The target is dynein light chain from teleost fish: MAETAESKKEEADYKRLHSFPLIRHTDMPEEMRVETMELCVTACEKFATNNESAAKMIKESMDKKFGSSWHVVIGEGFGFEVTHEVKNLLYMFFGGSLAVCVWKCS

The starting design is a 90-residue minibinder: MYRIYLSAGVYGGVPYVTAIVDDLDENGEPKRATLIEQAAGDGENSEEIEDIEVIDASDLDEEEALEKARELAEKILEEFIEKYRKKKSQ

Folding the sequences together gives this model.
Amino acid sequence: MAETAESKKEEADYKRLHSFPLIRHTDMPEEMRVETMELCVTACEKFATNNESAAKMIKESMDKKFGSSWHVVIGEGFGFEVTHEVKNLLYMFFGGSLAVCVWKCS
Amino acid sequence: MYRIYLSAGVYGGVPYVTAIVDDLDENGEPKRATLIEQAAGDGENSEEIEDIEVIDASDLDEEEALEKARELAEKILEEFIEKYRKKKSQ
């Protein structure tokens, strides 16, 4: 049994499990939820070292696709309070420690 | 009318309590909602989500409902942190 190859597989599986978003709360319809979740993952992976850049990408895409105004916060271990239009919030965890909340409020 | 929904969990080693305060119409359908997240930066890396309770706040105005949600979330977070630490210290 090749320990090194299995160790790399186990590490990769761990990273994939923690790369999979965990929806904490959402009231979005299913199709919108999937699209928004995938956008958030893409943005956070692209801008892994700059949460504001990721948030900007998410906001701009959501504004274009679903109408303005969307708001995004990304961070670790922080509290927040937001009011949102129903069916227009997704709050998820990603990457083992990252919290991402996306919501629409005019 | 208002309804409060609370749940707690740990992610990335951080305990949190999420409260949702729904603003309901006369048919009991949400019109707008407020999400309140309280987080404490101490815990172990695990993923656990529990639904804690749904609270009827029909007798409260918006300010009262939000304050109740904040107070309950704080109390639940403190209790959850204590429960979580007892579990780990055994």

The site centres on the target strand from Phe80 to His84, with which the binder's third strand pairs through backbone hydrogen bonds. Target Phe80, Leu89 and Tyr91 offer a largely nonpolar surface, while Glu81 and Thr83 offer polar groups. Other parts of the binder reach target Arg24, His25 and Phe93 and the loops around Gly77, Val86 and Gly96.

Every structure here is predicted, and every statement about binding is inferred from those predictions, with nothing measured. Each variant mutates the incumbent, meaning the best binder so far.

## Variant 1

Mutating tyrosine 11 to lysine, threonine 18 to valine, arginine 32 to glutamate and isoleucine 36 to tyrosine is predicted to impair binding. The variant cannot be placed reliably, so only the old contacts offer clues. Binder Tyr11 lay against target Leu22 and Phe93, and binder Thr18 hydrogen-bonded to target Arg24. Losing that ring or that threonine hydroxyl could matter, but the four mutations cannot be separated.

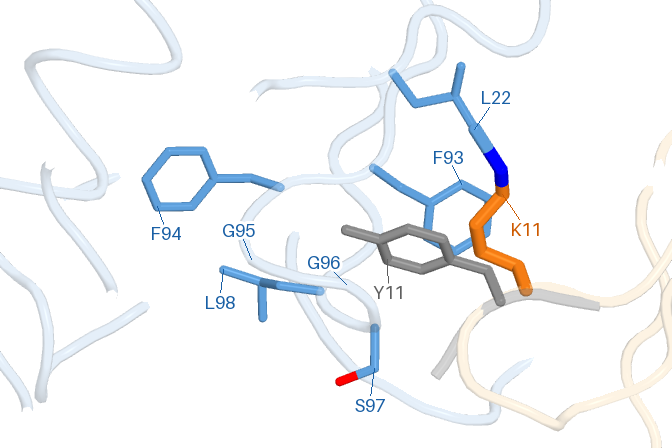
Tyrosine 11 to lysine near target Leu22 and Phe93, with the old side chain gray, the new one orange and target residues blue. Each close-up shows one of several predicted models, with close polar atoms joined by dashes; the description keeps to bonds found in a majority of the models.

## Variant 2

Lysine 31 to isoleucine with alanine 39 to proline is predicted to improve binding, and both are kept. On the third strand, Pro39 retains alanine's contacts with target Gly77 and Phe78 and adds Gly79, plausibly because its ring fits against a glycine-rich loop. Position 31 only grazes target Val86, before and after. Binder Arg32 now meets target Thr83, while binder Tyr11 gives up some loop hydrogen bonds and touches target Arg24.

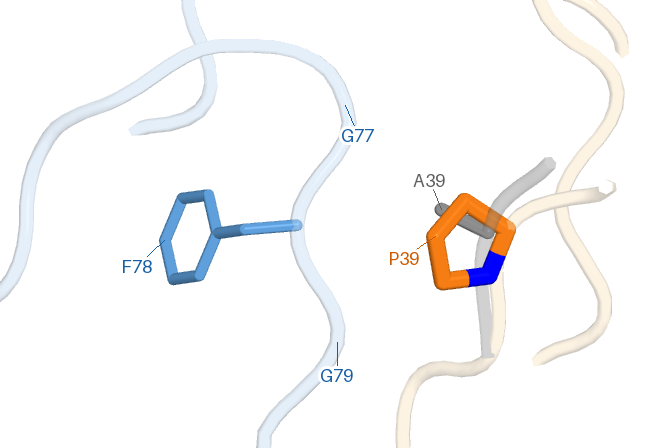
Alanine 39 to proline beside target Gly77, Phe78 and Gly79.

## Variant 3

Together, valine 14 to isoleucine, alanine 33 to serine, isoleucine 52 to valine and lysine 83 to glutamate are predicted to improve binding, giving a new incumbent. The longer Ile14, on the second strand, reaches target Gly77. Binder Ser33 pairs with target His84 just as alanine did, and binder positions 52 and 83 make no lasting contact. The new packing may help, though it is not tested alone.

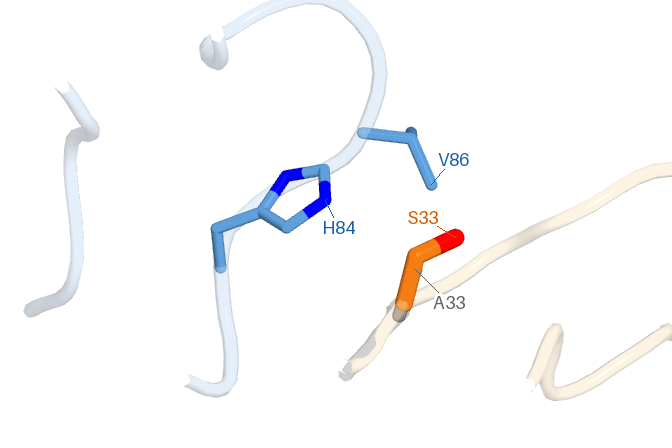
Alanine 33 to serine near target His84 and Val86.

## Variant 4

Binding is predicted to improve with alanine 8 to proline, proline 15 to asparagine and proline 30 to alanine, so all three carry forward. The contacts do not explain the gain. Positions 8 and 30 still only brush target Arg24 and Val86, respectively, position 15 has no steady partner, and binder Ile14 loses its packing against target Gly77.

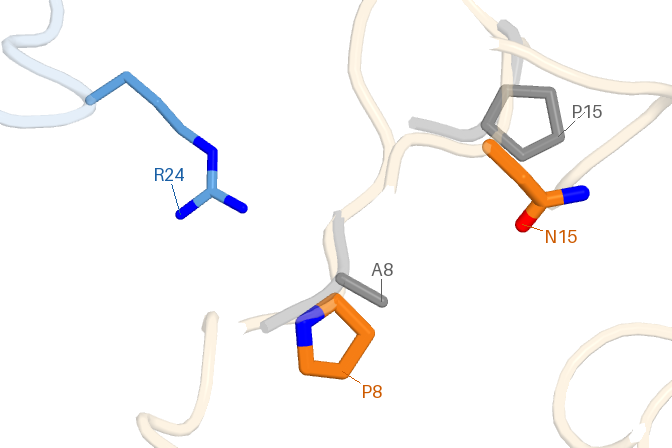
Alanine 8 to proline and proline 15 to asparagine, with target Arg24.

## Variant 5

Isoleucine 20 to threonine plus serine 33 to histidine is predicted to impair binding. Binder His33 keeps the backbone pairing with target His84 and even adds contact with Val86. On the second strand, Thr20 still touches target His25, but offers its ring less nonpolar surface than isoleucine, which may be the cost. An added contact does not guarantee a better prediction.

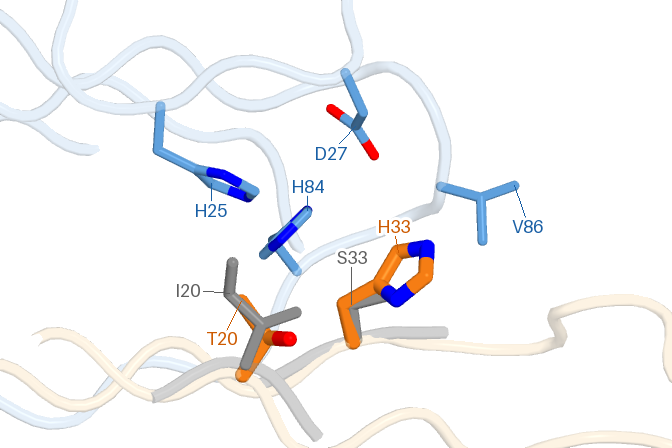
Serine 33 to histidine and isoleucine 20 to threonine near target His25, His84 and Val86.

## Variant 6

Changing isoleucine 20 to glutamine and arginine 32 to valine is predicted to impair binding severely. In the incumbent, these residues rest against target His25 and Thr83, respectively, whereas the variant has no dependable bound arrangement. A polar residue at position 20 is again a suspect, although losing the long arginine could also contribute.

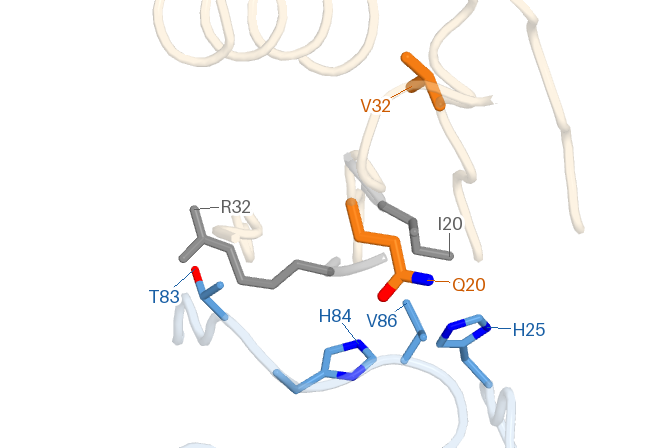
Arginine 32 to valine and isoleucine 20 to glutamine, laid onto the earlier design's pose near target His25 and Thr83.

## Variant 7

The combination of proline 8 to aspartate, isoleucine 31 to tyrosine and proline 39 to arginine is predicted to impair binding. Binder Tyr31 and Arg39 gain hydrogen bonds to the target backbone at Val86 and Gly77, but proline's packing against target Phe78 and Gly79 disappears. That close fit may be worth more than the new bonds. Binder Asp8 forms no salt bridge with target Arg24 despite its opposite charge.

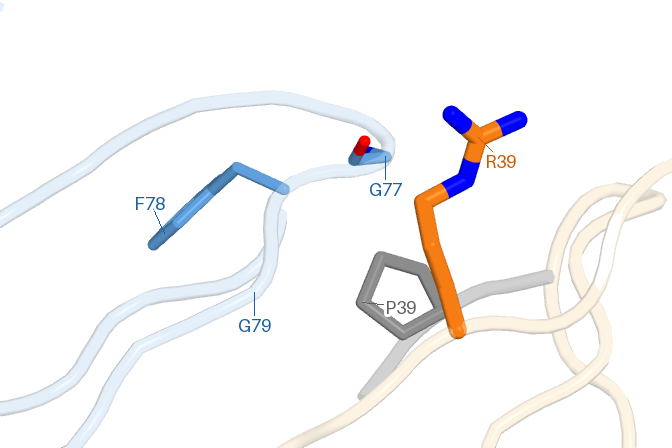
Proline 39 to arginine beside target Gly77, Phe78 and Gly79.

## Variant 8

Threonine 34 to valine with isoleucine 49 to valine leaves predicted binding about the same, and the incumbent stays. Valine resembles threonine in shape but lacks its hydroxyl, so position 34 trades a hydrogen bond to target Thr83 for packing while still touching target Glu81. The bond therefore seems replaceable. Position 49, on the fourth strand, remains at the fringe of target Arg24.

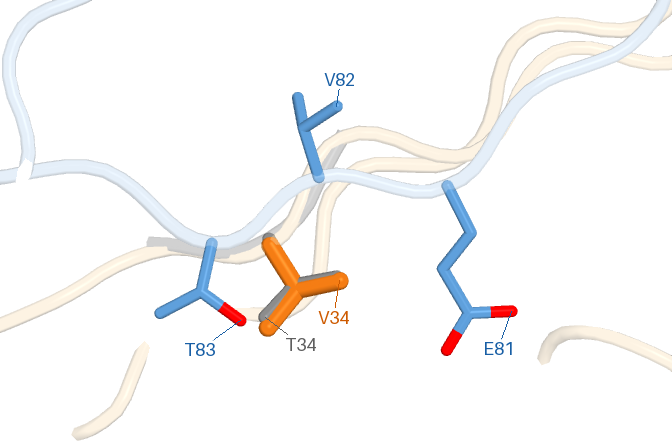
Threonine 34 to valine near target Glu81, Val82 and Thr83.

## Variant 9

Serine 7 to glutamate, isoleucine 14 to alanine, glutamate 37 to lysine and arginine 70 to lysine are together predicted to impair binding greatly. Position 7, on the first strand, loses its hydrogen bonds to target Arg24. Binder Lys37 keeps the backbone pairing with target Phe80, but reverses the charge and loses the hydrogen bond to target Tyr91. These are the likelier causes, since position 14 contributed little contact and binder Lys70 preserves the helix's salt bridge to target Glu81.

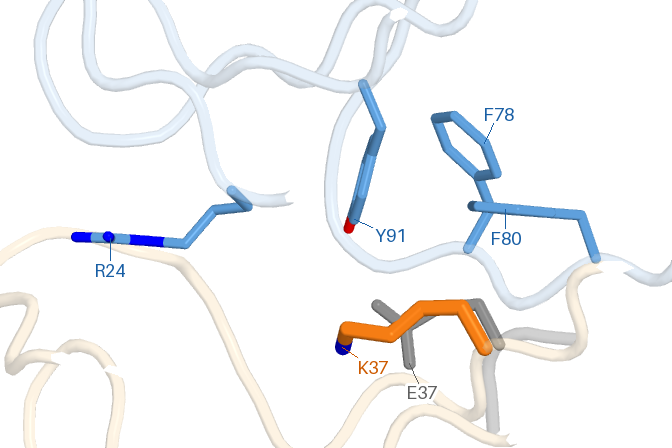
Glutamate 37 to lysine near target Arg24, Phe80 and Tyr91.

## Variant 10

On its own, leucine 35 to tryptophan is predicted to impair binding sharply. Leucine, midway along the third strand, nestles among target Phe80, Leu89 and Tyr91. Tryptophan keeps the backbone pairing with target Val82 but exchanges Leu89 for His25. Meanwhile, binder Ile20 loses its packing on target His25, and binder Ser7 loses a hydrogen bond to target Arg24. The indole is probably too bulky here and disturbs its neighbours.

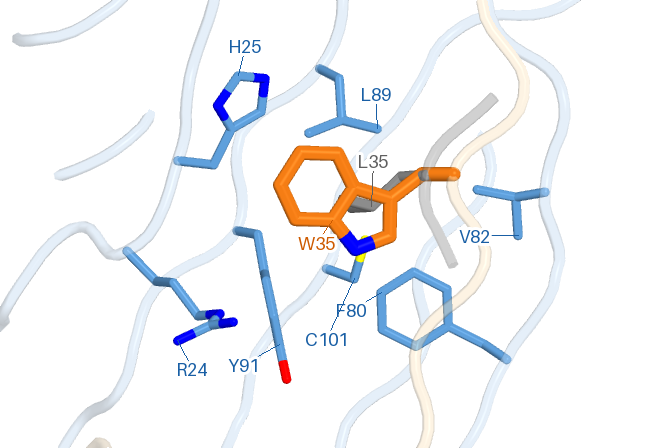
Leucine 35 to tryptophan among target His25, Phe80, Leu89 and Tyr91.

## Variant 11

Little change in binding is predicted for glycine 12 to alanine with isoleucine 49 to threonine, and neither is adopted. In its loop, Ala12 replaces a backbone hydrogen bond to target Gly96 with packing on Ser97, perhaps an even trade. Binder Thr49 gives up only a marginal contact with target Arg24.

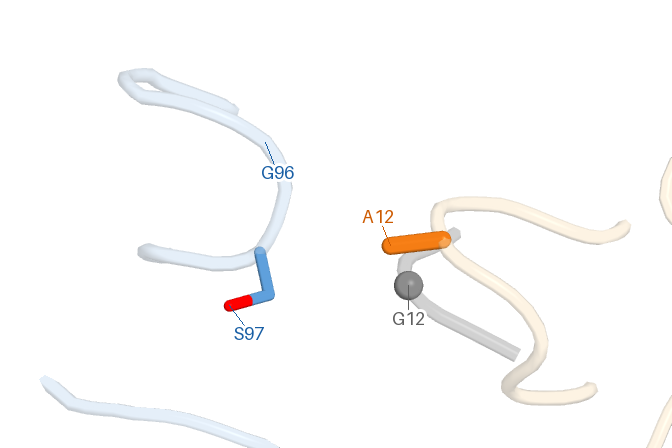
Glycine 12 to alanine beside target Gly96 and Ser97.

## Variant 12

Mutating serine 7 to glutamine, leucine 35 to asparagine and proline 39 to histidine is predicted to impair binding. Binder Asn35 gains a hydrogen bond to target His84 but no longer covers target Phe80 and Tyr91, and a small amide probably suits those rings poorly. The blame may be shared: binder Gln7 retains only the backbone bond to target Arg24, and binder His39 bonds to target Gly77 but leaves Gly79.

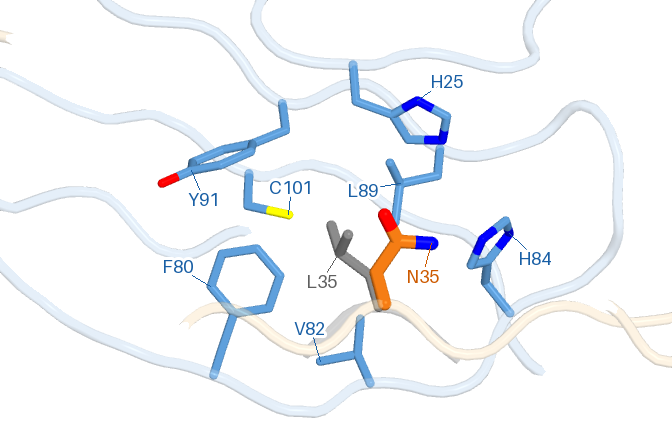
Leucine 35 to asparagine among target Phe80, His84, Leu89 and Tyr91.

## Variant 13

Serine 33 to threonine is predicted to leave binding essentially unchanged, so serine stays. Both residues lie against target His84 and pair with its backbone. The extra methyl group finds no new partner, which suggests that this position tolerates a little more bulk without profiting from it.

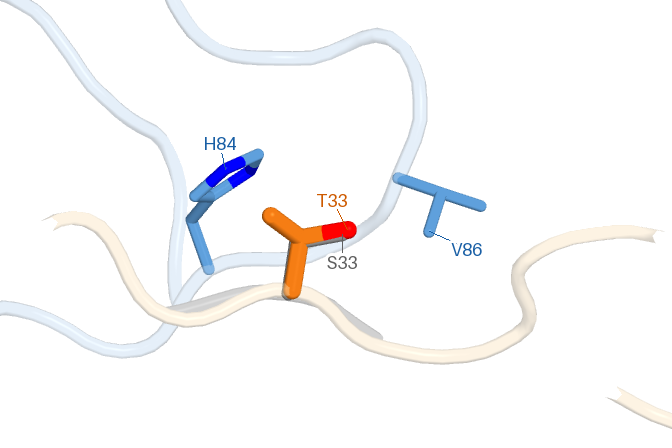
Serine 33 to threonine near target His84 and Val86.

## Variant 14

Isoleucine 20 to tyrosine, isoleucine 49 to alanine and leucine 66 to phenylalanine are jointly predicted to impair binding. The contacts reveal little. Binder Tyr20 still meets target His25, binder Ala49 loses a faint contact with target Arg24, and helix position 66 still skims target Glu81. This is another setback involving Ile20, hinting that its branched aliphatic shape matters.

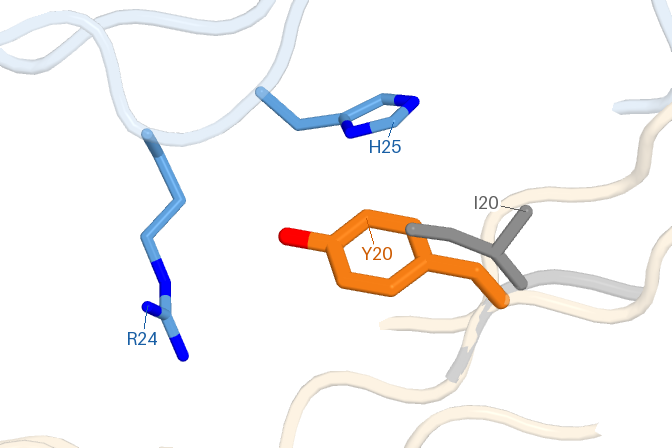
Isoleucine 20 to tyrosine near target Arg24 and His25.

## Variant 15

Tyrosine 16 to leucine, serine 33 to asparagine and glutamate 37 to tryptophan are predicted to impair binding heavily. No trustworthy complex emerges. In the incumbent, Tyr16 on the second strand touches target Phe93 and hydrogen-bonds to the backbone of target Gly77, while binder Glu37 bonds to target Tyr91. Leucine has no hydroxyl, and tryptophan replaces a carboxylate with a large ring, so either could be responsible. Asn33 in the binder cannot be cleared either.

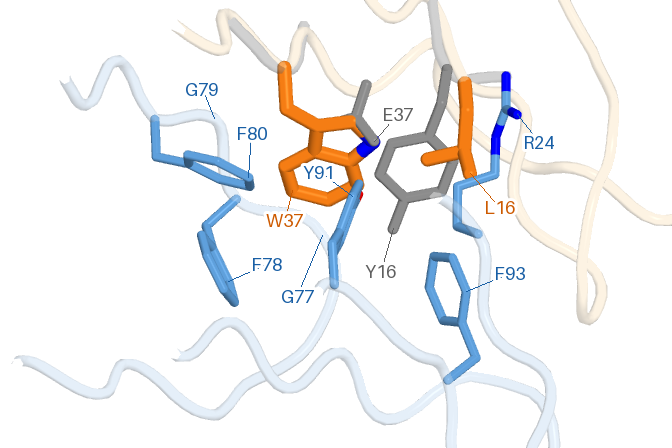
Glutamate 37 to tryptophan and tyrosine 16 to leucine near target Gly77, Phe80, Tyr91 and Phe93.

## Variant 16

Isoleucine 49 to phenylalanine is predicted to improve binding and joins the incumbent. As the only mutation, it earns the credit, yet the contacts give no reason. Isoleucine scarcely reached target Arg24, and phenylalanine has no consistent target partner in this variant. An effect on the binder's own packing is possible but speculative.

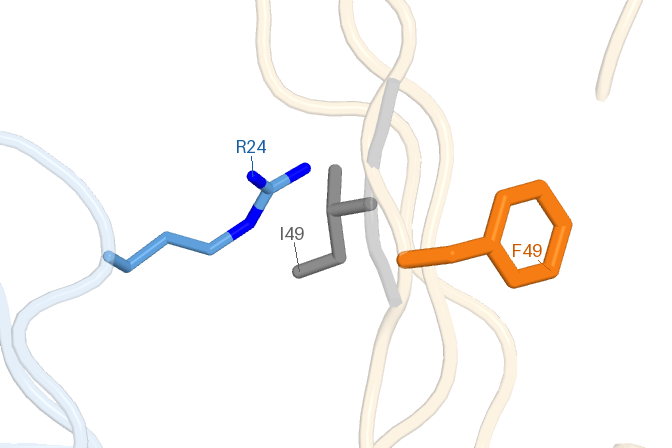
Isoleucine 49 to phenylalanine, with target Arg24.

## Variant 17

With tyrosine 11 to leucine and alanine 30 to valine, binding is predicted to improve, and both carry forward. On the first strand, Leu11 holds on to target Phe93 and Ser97 but gives up Leu22 and Gly96, including a hydrogen bond. Binder Tyr16 also loses its bond to target Gly77. However, loop residue Val30 now packs against target Val86, a nonpolar match that may contribute to the gain.

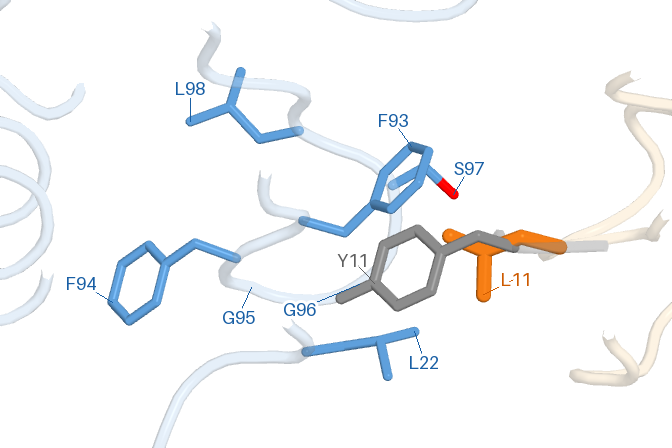
Tyrosine 11 to leucine near target Leu22, Phe93, Gly96 and Ser97.

## Variant 18

Pairing threonine 34 to glutamine with glutamate 37 to phenylalanine is predicted to impair binding severely. The binder's placement becomes uncertain, so new contacts cannot be read. The original side chains hydrogen-bonded to target Thr83 and Tyr91, respectively. Since variant 8 tolerates losing the first bond, suspicion falls mainly on position 37, where phenylalanine cannot replace the carboxylate's hydrogen bonding.

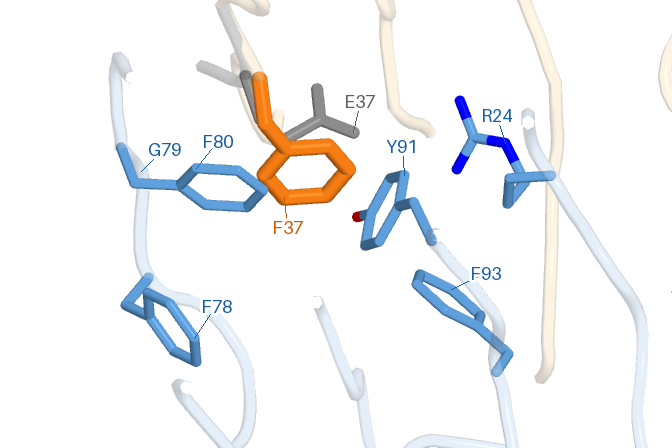
Glutamate 37 to phenylalanine near target Arg24, Phe80 and Tyr91.

## Variant 19

Leucine 11 to tyrosine with threonine 34 to isoleucine is predicted to impair binding. Binder Tyr11 recovers target Leu22 and hydrogen-bonds to the target backbone at Phe94 and Gly96, while binder Glu47 loses its own contact with that leucine. Binder Ile34 swaps the hydrogen bond to target Thr83 for packing, as valine did harmlessly. Leucine may thus be preferable at position 11, although the extra bulk at 34 could also be the cause.

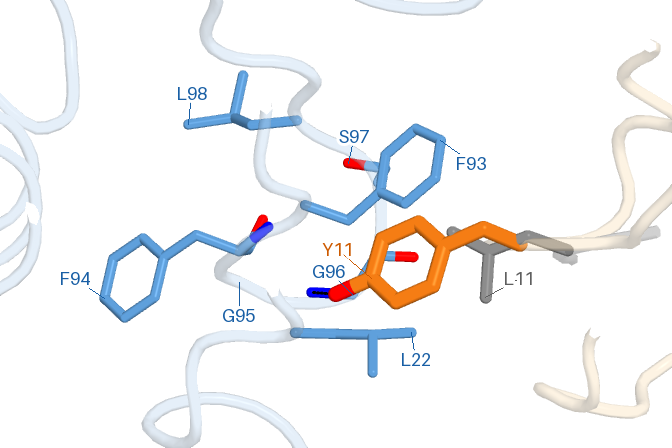
Leucine 11 to tyrosine near target Leu22, Phe93, Phe94 and Gly96.

## What this target wants

The best design is variant 17, which accumulates the mutations of variants 2, 3, 4, 16 and 17 and is predicted to bind far better than the start: MYRIYLSPGVLGGINYVTAIVDDLDENGEVIRSTLIEQPAGDGENSEEFEDVEVIDASDLDEEEALEKARELAEKILEEFIEEYRKKKSQ

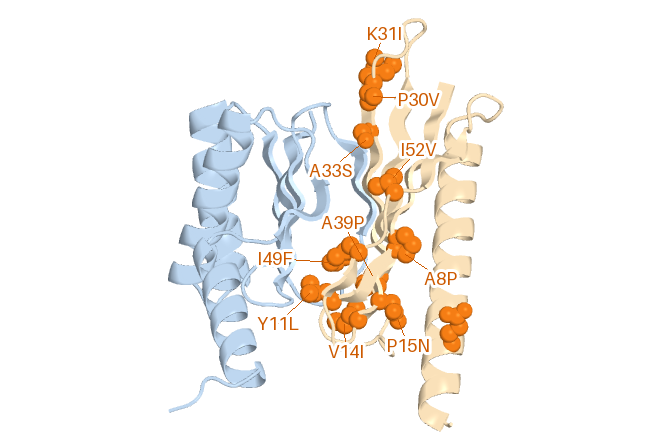
The final complex, with the target pale blue, the binder pale orange and side chains that differ from the start as orange spheres.

The predictions favor a binder strand whose positions 33, 35 and 37 pair with the backbone of target His84, Val82 and Phe80. Position 35 does best with a medium-sized nonpolar residue, leucine, against target Phe80, Leu89 and Tyr91. Position 37 appears to need glutamate, hydrogen-bonded to target Tyr91: every variant replacing it fares far worse, though none changes it alone. Small residues suit position 33, and threonine or valine serves at 34.

Around this strand, the favored design sets Pro39 against the target's Gly77 to Gly79 loop, Ile20 against target His25, Val30 against target Val86, and Leu11 and Tyr16 against target Phe93. It keeps the small polar Ser7 and Thr18 bonded to target Arg24, and a positive charge at 70 opposite target Glu81. Phenylalanine is favored at 49 and touches target Leu22 and Arg24 in the final model, although those contacts are not steady when it is introduced.

The predictions argue most directly against tryptophan at 35. Combined mutations also caution against a polar residue there, lysine or aromatics at 37, polar or aromatic residues at 20, and longer side chains at 7 and 39. Extra hydrogen bonds alone are a poor guide, and the modelled gains come from keeping the central strand pairing intact while adjusting the residues around it.